# Tuning an antibody Fv against a Duganella DUF3006 protein

Target, a DUF3006 domain-containing protein from Duganella: MKMTIVTDDQGEILGAIPGDTVPEHVILKEFQSHVVDVADDTGAITDGEQLKKRLQEALQAQHGKQ

Starting Fv, numbered sequentially along each chain: VH: EVQLVQSGAEVKKPGASVKVSCKASGYTFHIYLIHWVRQAPGQGLEWIGGIFPLKGKAFYRRKFQGRVTMTADTSTSTVYMELSSLRSEDTAVYYCARVDEVTLTVFAYWGQGTLVTVSS VL: DVQVTQSPSSLSASVGDRVTITCRSSQSLTDDDGRNYLSWYLHKPGKAPQLLIYEASNRASGVPDRFSGSGSGTDFTLTISSLQPEDFATYYCQQSYSDPLTFGQGTKVEIK

Predicted starting complex, target first:
């Protein structure tokens, strides 16, 4: 599935939103967004540290795909 | 099944602070933003600010900057909004709201509201 | 701040009437991709607001077909094709194009 990861200007993950259509408007002007592919069960993860780890791995994998 | 359950009504004196809670259930708490919106008697809706629960990063409407603090407790899936230096004009129903699945600013799910009354 | 102004401020109508509410923005709410950052809410006293329309024309889940939205740029419209008893409420437009997020002053729809 696609997710949009929201980060601060230092690359810290703030949150994630299902899908690839994220408003790039006013609230995100101080933040960055990254569309990534994640496992289909990612939206069901309730443990915050596990979710963050999954998102970090997805973000790193995208950077490795040149 | 998305639910936002807020703390009960509060009566405060001018100059005091109030802290309203919003407990989330039925969804992955860490992903979606929570915003706060209020309505004073006889007035329209007013946006206060929001928070990213995963990191606890908050952002506030300028008018409230310095008087409002938003926090998240991921272990209890609860967001808090604290408003200090209360005035009679802060008398309102305060709502927490979760964003839609594909937006950061469209309020798809709302708490039941918390009446805060500021009177001398 | 981006101001959104609703018209009318109130109206009286009967069950079955077609109702049209307008929302005018002080600046365009349309981005370069044609997305419209305008939402509509229904609000009854003692209840939480209810999302009706997002991105100008998309009905939220569970919202009846009689509610429709249209518009782009600075001018937006909410239409209720056949007013029902449960539709007597105050309606708000909300822009999400610019910080701060702002709501219109509201349109109260009352029974005639």
């Amino acid at each position: 599935m696609k997710m949009t990861i929201v980060t601060d200007d230092q690359g810290e993950i703030l949150g994630a939103i299902p899908g690839d259509t994220v408003p790039e408007h006013v609230i995100l002007k101080e933040f960055q967004s990254h569309v990534v592919d994640v496992a289909d069960d990612t939206g069901a993860i309730t443990d915050g540290e596990q979710l963050k780890k999954r998102l970090q791995e997805a973000l790193q994998a995208q950077h490795g795909k040149q | 099944e998305v639910q936002l359950v807020q703390s009960g009504a509060e009566v405060k004196k001018p100059g005091a602070s109030v802290k309203v809670s919003c407990k989330a259930s039925g969804y992955t708490f860490h992903i979606y933003l929570i915003h706060w919106v209020r309505q004073a008697p006889g007035q329209g809706l007013e946006w206060i600010g929001g928070i990213f629960p995963l990191k606890g990063k908050a952002f506030y409407r300028r008018k409230f900057q310095g008087r409002v603090t938003m926090t998240a407790d991921t272990s209890t899936s609860t967001v808090y909004m604290e408003l200090s230096s209360l005035r009679s004009e802060d008398t309102a129903v305060y709502y927490c709201a979760r964003v839609d699945e594909v937006t950061l600013t469209v309020f798809a799910y709302w708490g039941q509201g918390t009446l805060v009354t500021v009177s001398s | 701040d981006v101001q959104v102004t609703q018209s009318p401020s109130s109206l009286s109508a009967s069950v079955g009437d077609r109702v049209t509410i307008t929302c005018r923005s002080s600046q365009s709410l349309t981005d370069d991709d044609g997305r419209n950052y305008l939402s509509w809410y229904l609000h009854k006293p003692g209840k939480a607001p209810q999302l009706l329309i997002y991105e100008a024309s998309n009905r939220a889940s569970g919202v009846p077909d009689r509610f429709s939205g249209s518009g782009s740029g600075t001018d937006f419209t909410l239409t209720i094709s056949s007013l029902q008893p449960e539709d007597f409420a105050t309606y708000y437009c909300q822009q999400s194009y610019s910080d701060p997020l702002t709501f219109g002053q509201g349109t109260k729809v009352e029974i005639k």

All structures and binding outcomes here are computer predictions, not measurements.

## Round 1: VH T105R

VH T105, in CDR-H3, rested against target I27. Arginine left predicted binding unchanged, and the starting design remained the reference. The longer side chain met target P23 instead, apparently trading one contact for another.

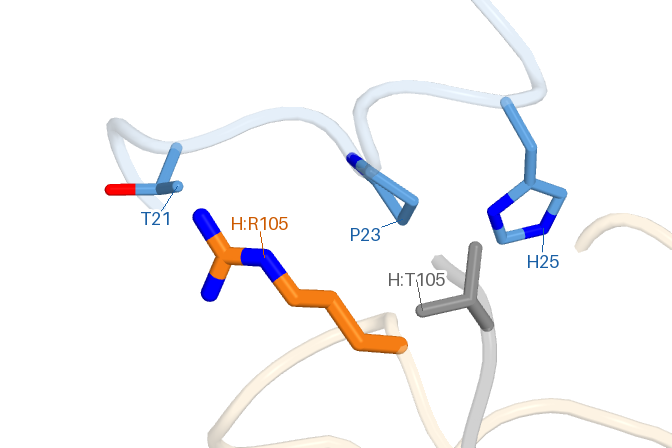
VH T105R near target T21, P23 and H25, with the old side chain gray, the new one orange and target residues blue. Each close-up shows one of several predicted models, with close polar atoms joined by dashes; the text goes by what most predictions agree on, which may be fewer bonds.

## Round 2: VL R35Q, S96R and Y97W

VL R35 grazed target T21 and V22, while VL S96 and Y97 brushed target V26. Replacing all three made no appreciable difference to predicted binding, so none was kept. The tryptophan lay against target H25 and hydrogen-bonded to it through its backbone, but the arginine stayed marginal and the glutamine found no lasting partner.

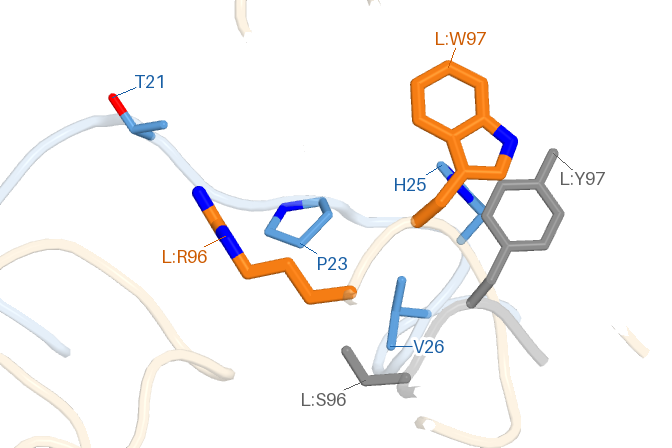
VL Y97W and S96R with target T21, P23, H25 and V26.

## Round 3: VL R35S

VL R35, at the fringe of target T21 and V22, became serine. Predicted binding was unchanged, as was the reference. Serine made no consistent contact, suggesting that the arginine had contributed little.

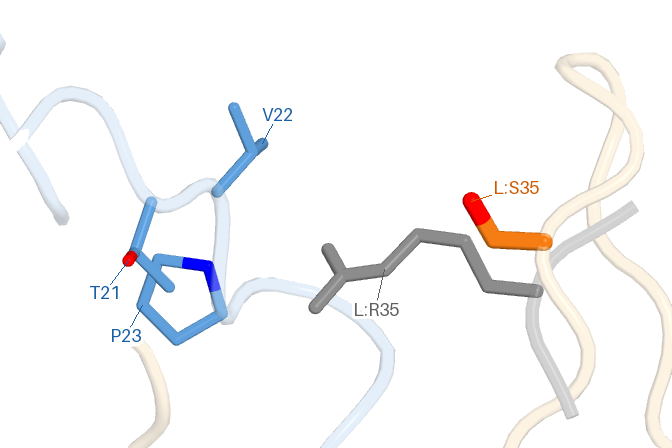
VL R35S beside target T21, V22 and P23.

## Round 4: VH H30Y and VL R35Y

Tyrosines replaced VH H30, which leaned on target T46 and G48, and VL R35, which skimmed target T21 and V22. The pair was predicted to be neutral and was dropped. VH Y30 added target D47 and L51 and hydrogen-bonded to the T46 and G48 backbone, while VL Y35 made no stable contact. Why the extra contacts brought no gain is unclear.

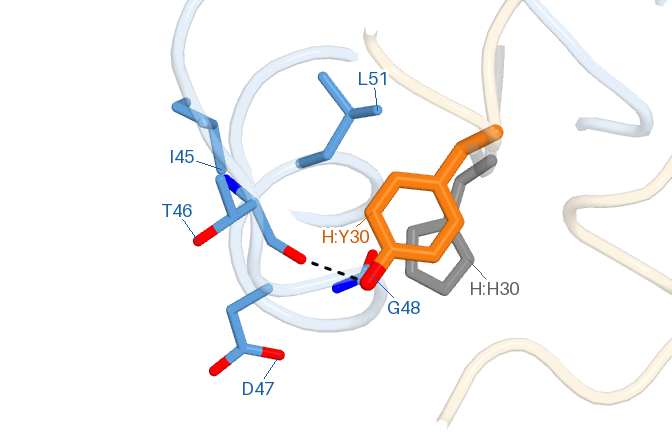
VH H30Y with target I45, T46, D47, G48 and L51.

## Round 5: VH H30L and I31L

In CDR-H1, VH H30 touched target T46 and G48, and VH I31 touched target P18. Changing both to leucine improved predicted binding and gave a new reference.

VH L30 now met target L51, and VH L31 nestled among target M3, A16, P18, G43 and L51. Leucine branches farther from the backbone than isoleucine, which may suit this largely nonpolar patch. Neither mutation was tested alone, so the credit belongs to the pair.

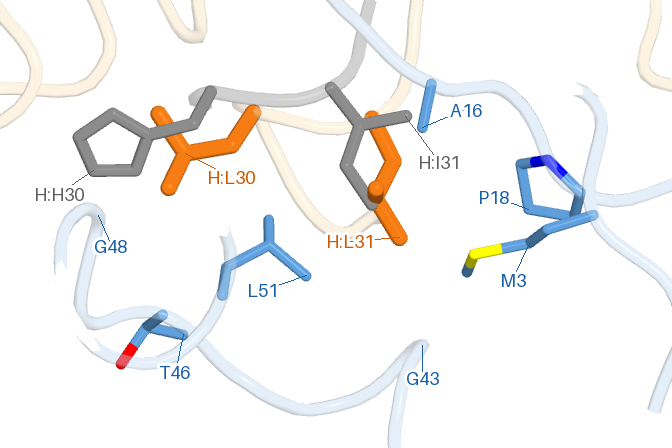
VH H30L and I31L with target M3, A16, P18, G43, T46, G48 and L51.

## Round 6: VH L31H, Y32N and F59Y

VH L31 occupied that nonpolar patch, VH Y32 lay on target I17 and P18, and VH F59 met target L28 and F31. Making all three more polar was predicted to impair binding severely, and the reference stood. No reliable binding arrangement emerged, so the new contacts are unknown. Lost hydrophobic packing is plausible, but no single mutation can be blamed.

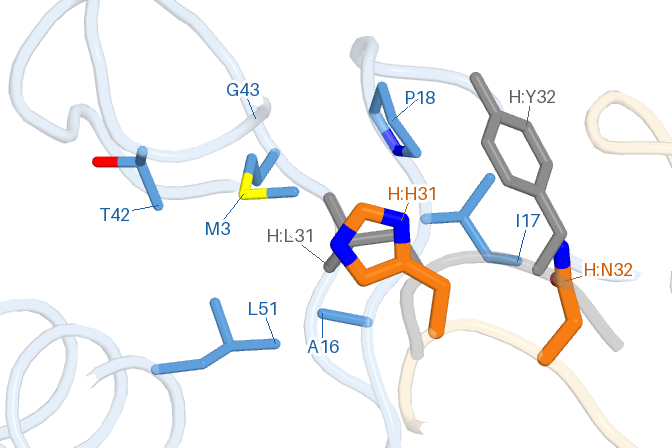
VH L31H and Y32N with target M3, A16, I17, P18, T42, G43 and L51.

## Round 7: VH F59M

VH F59, against target L28 and F31, became methionine. Predicted binding held steady, and phenylalanine stayed. Methionine retained only target F31, and VL R35 lost a hydrogen bond to the target V22 backbone. An aromatic ring seems dispensable here.

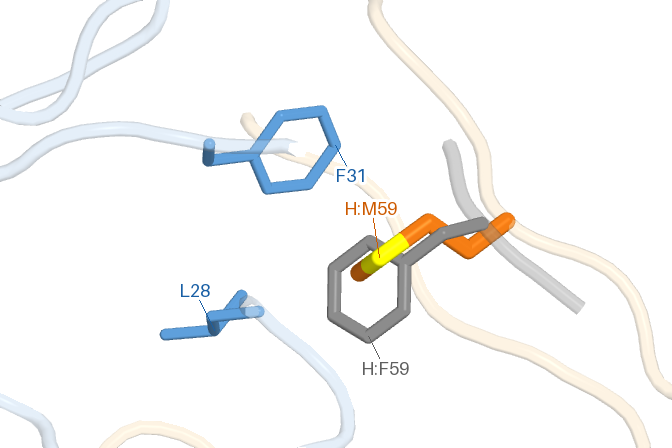
VH F59M beside target L28 and F31.

## Round 8: VH V102N

VH V102, in CDR-H3, hydrogen-bonded to target T21 through its backbone. Asparagine was predicted to improve binding and joined the reference.

VH N102 formed a backbone-to-backbone hydrogen bond with target P18, lay against G19 and T21, and bonded to the D20 backbone through its side chain. A small amide probably suits this target loop because it can pair with exposed backbone groups, which valine's side chain cannot.

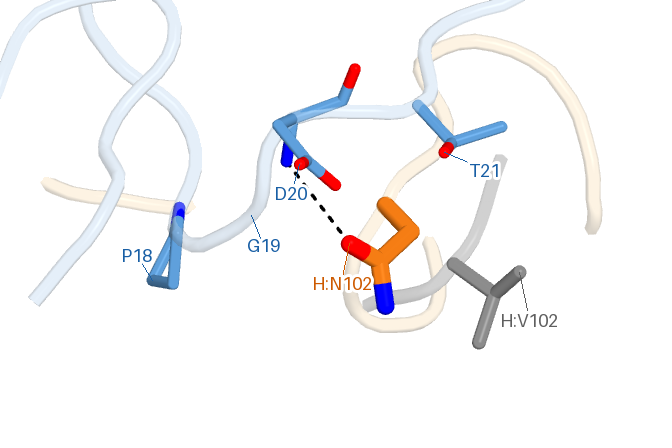
VH V102N with target P18, G19, D20 and T21.

## Round 9: VL Y97S

VL Y97 rested on target H25. Shrinking it to serine left predicted binding about the same, and the mutation was set aside. Serine only brushed target V26, so the ring's contact was probably worth little.

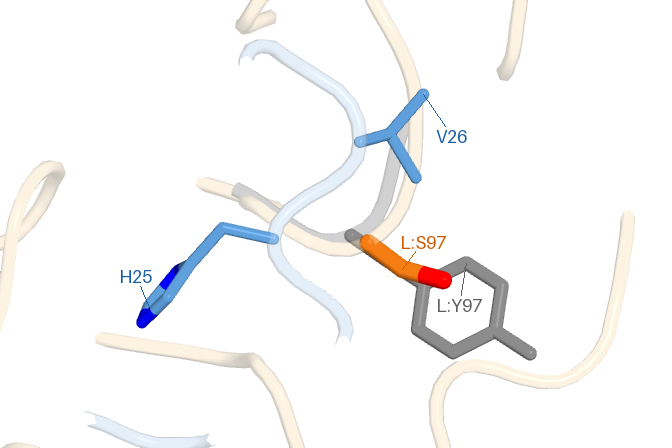
VL Y97S near target H25 and V26.

## Round 10: VH T103H

VH T103 made only glancing contact with target I17 and V22. With histidine there, predicted binding improved, and this became the reference. The larger ring reached target P23. Elsewhere, VH T28, L30 and F59 gained contacts with target G43, T46 and L28, respectively, so the benefit may partly reflect better overall seating.

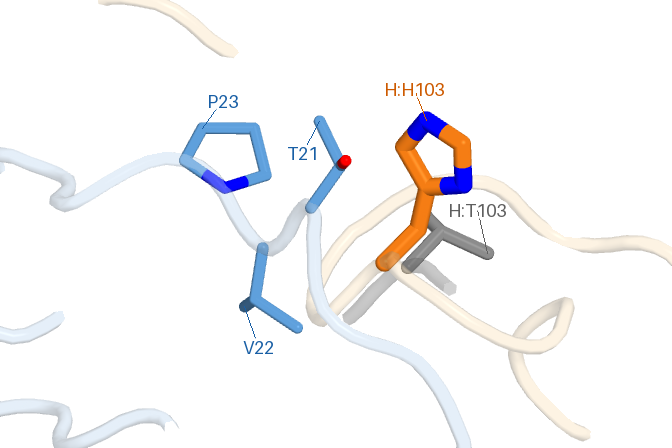
VH T103H with target T21, V22 and P23.

## Round 11: VL R35I

VL R35 by now lay against target P23. Isoleucine was expected neither to help nor to hurt, and was not retained. It touched target V22 instead, and VL Y37 gained a hydrogen bond to the target P23 backbone, but lost VH contacts may have offset this.

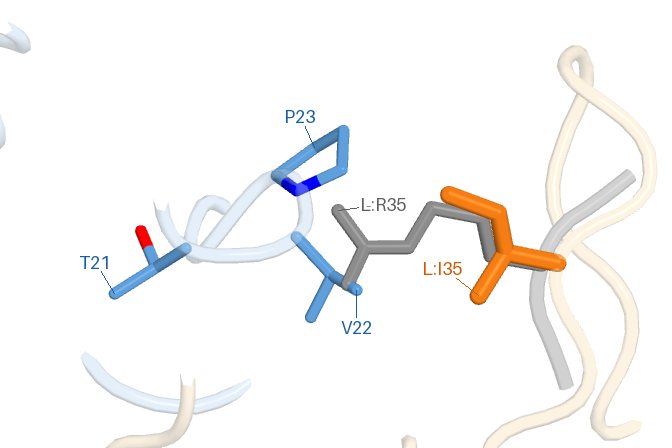
VL R35I beside target T21, V22 and P23.

## Round 12: VH N102Y

VH N102 held a network of hydrogen bonds along the target backbone from P18 to V22. Tyrosine sharply reduced predicted binding, so asparagine stayed.

The ring touched target P18 and G19, but the network vanished, as did the backbone bond between VH Y32 and target A16. Tyrosine was probably too bulky to follow the loop closely, and new contacts around target P23 and E24 did not compensate.

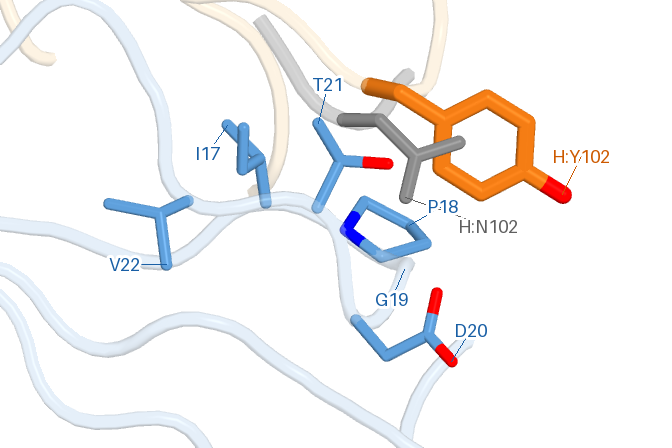
VH N102Y with target I17, P18, G19, D20, T21 and V22.

## Round 13: VH F52Y and D100R

VH F52 sat among target V6, L14, G15, L28 and F31, whereas VH D100 scarcely reached target I17. Together, the mutations were expected to hurt binding and were discarded.

Tyrosine lost target L28, arginine found no regular partner, and VH Y32 lost its backbone bond to target A16. Either a hydroxyl in nonpolar surroundings or the charge reversal could be responsible.

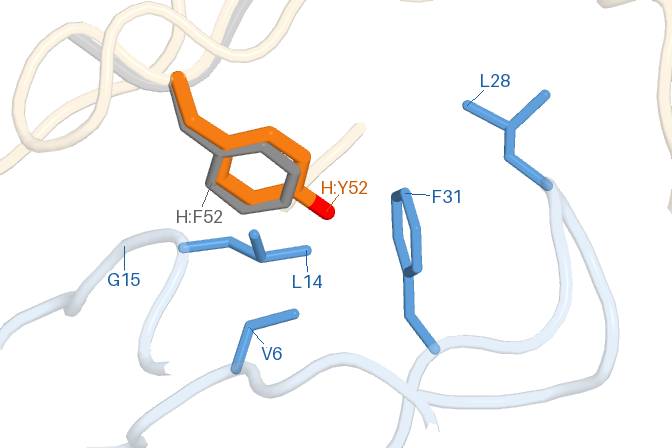
VH F52Y among target V6, L14, G15, L28 and F31.

## Round 14: VH Y32F, VH K55S and VL R35N

VH Y32 bonded to the target A16 backbone and covered I17 and P18. VH K55 paired with the target L14 backbone and formed a salt bridge with E12, but also sat near the target's positively charged K52. VL R35 touched target P23. The three mutations improved predicted binding and all entered the reference.

VH F32 preserved the tyrosine's contacts, and VL N35 shifted to target V22. VH S55 gave up the salt bridge but kept the backbone pairing and added a side-chain hydrogen bond to the target L14 backbone. That bond and relief from charge repulsion may explain the gain, although the serine was never tested alone.

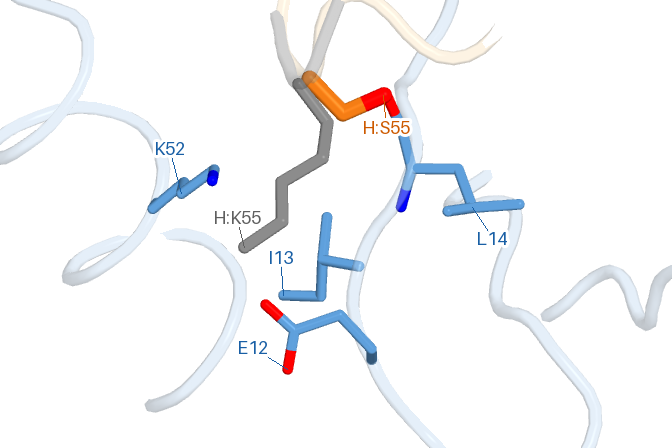
VH K55S with target E12, I13, L14 and K52.

## Round 15: VH S55F

VH S55, hydrogen-bonded to the target L14 backbone, became phenylalanine. Predicted binding fell steeply, and serine was kept. The ring reached target I13, L14 and K52, but the L14 hydrogen bonds disappeared, along with the bond from VH F32 to target A16. Both serine and flexible lysine had allowed backbone pairing, so a rigid ring may pry the binder off this strand.

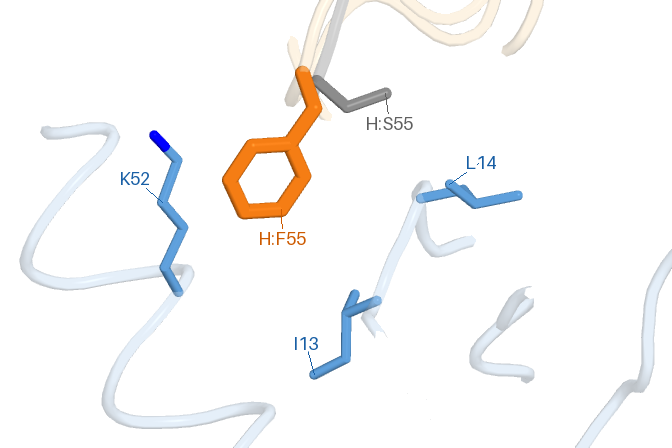
VH S55F beside target I13, L14 and K52.

## Round 16: VL Y37F

VL Y37 contacted target V22, P23 and H25 and hydrogen-bonded to the P23 backbone. Removing its hydroxyl left predicted binding unchanged, and the reference kept tyrosine. Phenylalanine held the same neighbors and added target E24, suggesting that the hydrogen bond was not essential.

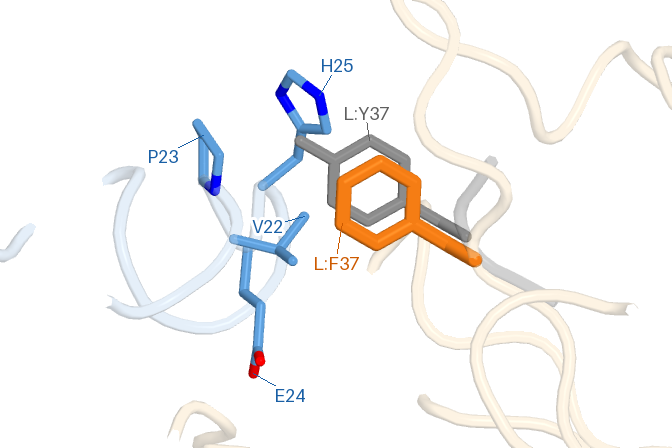
VL Y37F with target V22, P23, E24 and H25.

## Round 17: VL S96E

VL S96 lightly touched target H25 and V26. Glutamate had no clear effect on predicted binding and was not adopted. It only grazed target H25. With arginine also tolerated in round 2, this position seems too peripheral for charge to matter much.

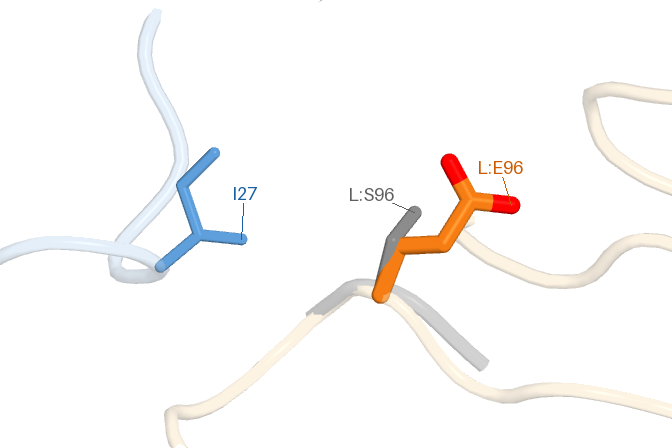
VL S96E with target I27.

## The final design

The best design came from round 14, with predicted binding greatly improved over the start. It carried VH H30L, I31L, Y32F, K55S, V102N and T103H, plus VL R35N.

Final sequence: VH: EVQLVQSGAEVKKPGASVKVSCKASGYTFLLFLIHWVRQAPGQGLEWIGGIFPLSGKAFYRRKFQGRVTMTADTSTSTVYMELSSLRSEDTAVYYCARVDENHLTVFAYWGQGTLVTVSS VL: DVQVTQSPSSLSASVGDRVTITCRSSQSLTDDDGNNYLSWYLHKPGKAPQLLIYEASNRASGVPDRFSGSGSGTDFTLTISSLQPEDFATYYCQQSYSDPLTFGQGTKVEIK

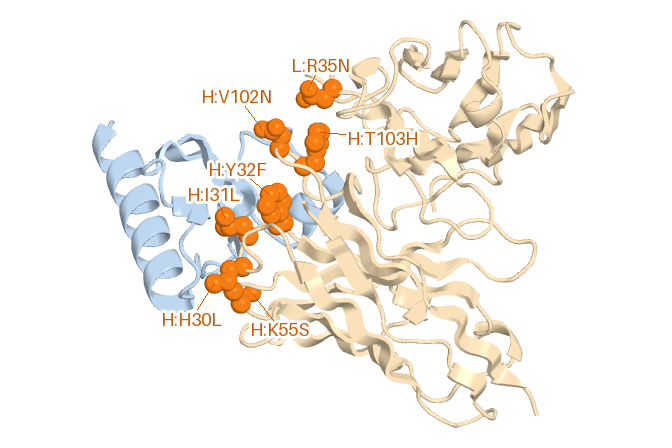
The final complex, with the target pale blue, the binder pale orange and side chains that differ from the start as orange spheres.

## What this target wants from a binder

The predictions favor an interface carried by VH, with nonpolar side chains on two patches. Leucines at VH 30 and 31 cover the area around target P18 and L51, while VH F52 and F59 cover the area around target L14 and F31, with methionine also tolerated at VH 59.

They also favor hydrogen bonds to the target's backbone: serine at VH 55 for target L14, asparagine at VH 102 for target P18 and D20, and the main chain of VH F32 for target A16. Histidine is preferred over threonine at VH 103, although its contact with target P23 did not persist. VL 35, 37, 96 and 97 appear more permissive.

The changes to avoid are bulky rings at VH 55 or 102, the combined polar substitutions at VH 31, 32 and 59, and VH F52Y paired with D100R. In these models, added packing does not make up for losing a close fit to the target's backbone.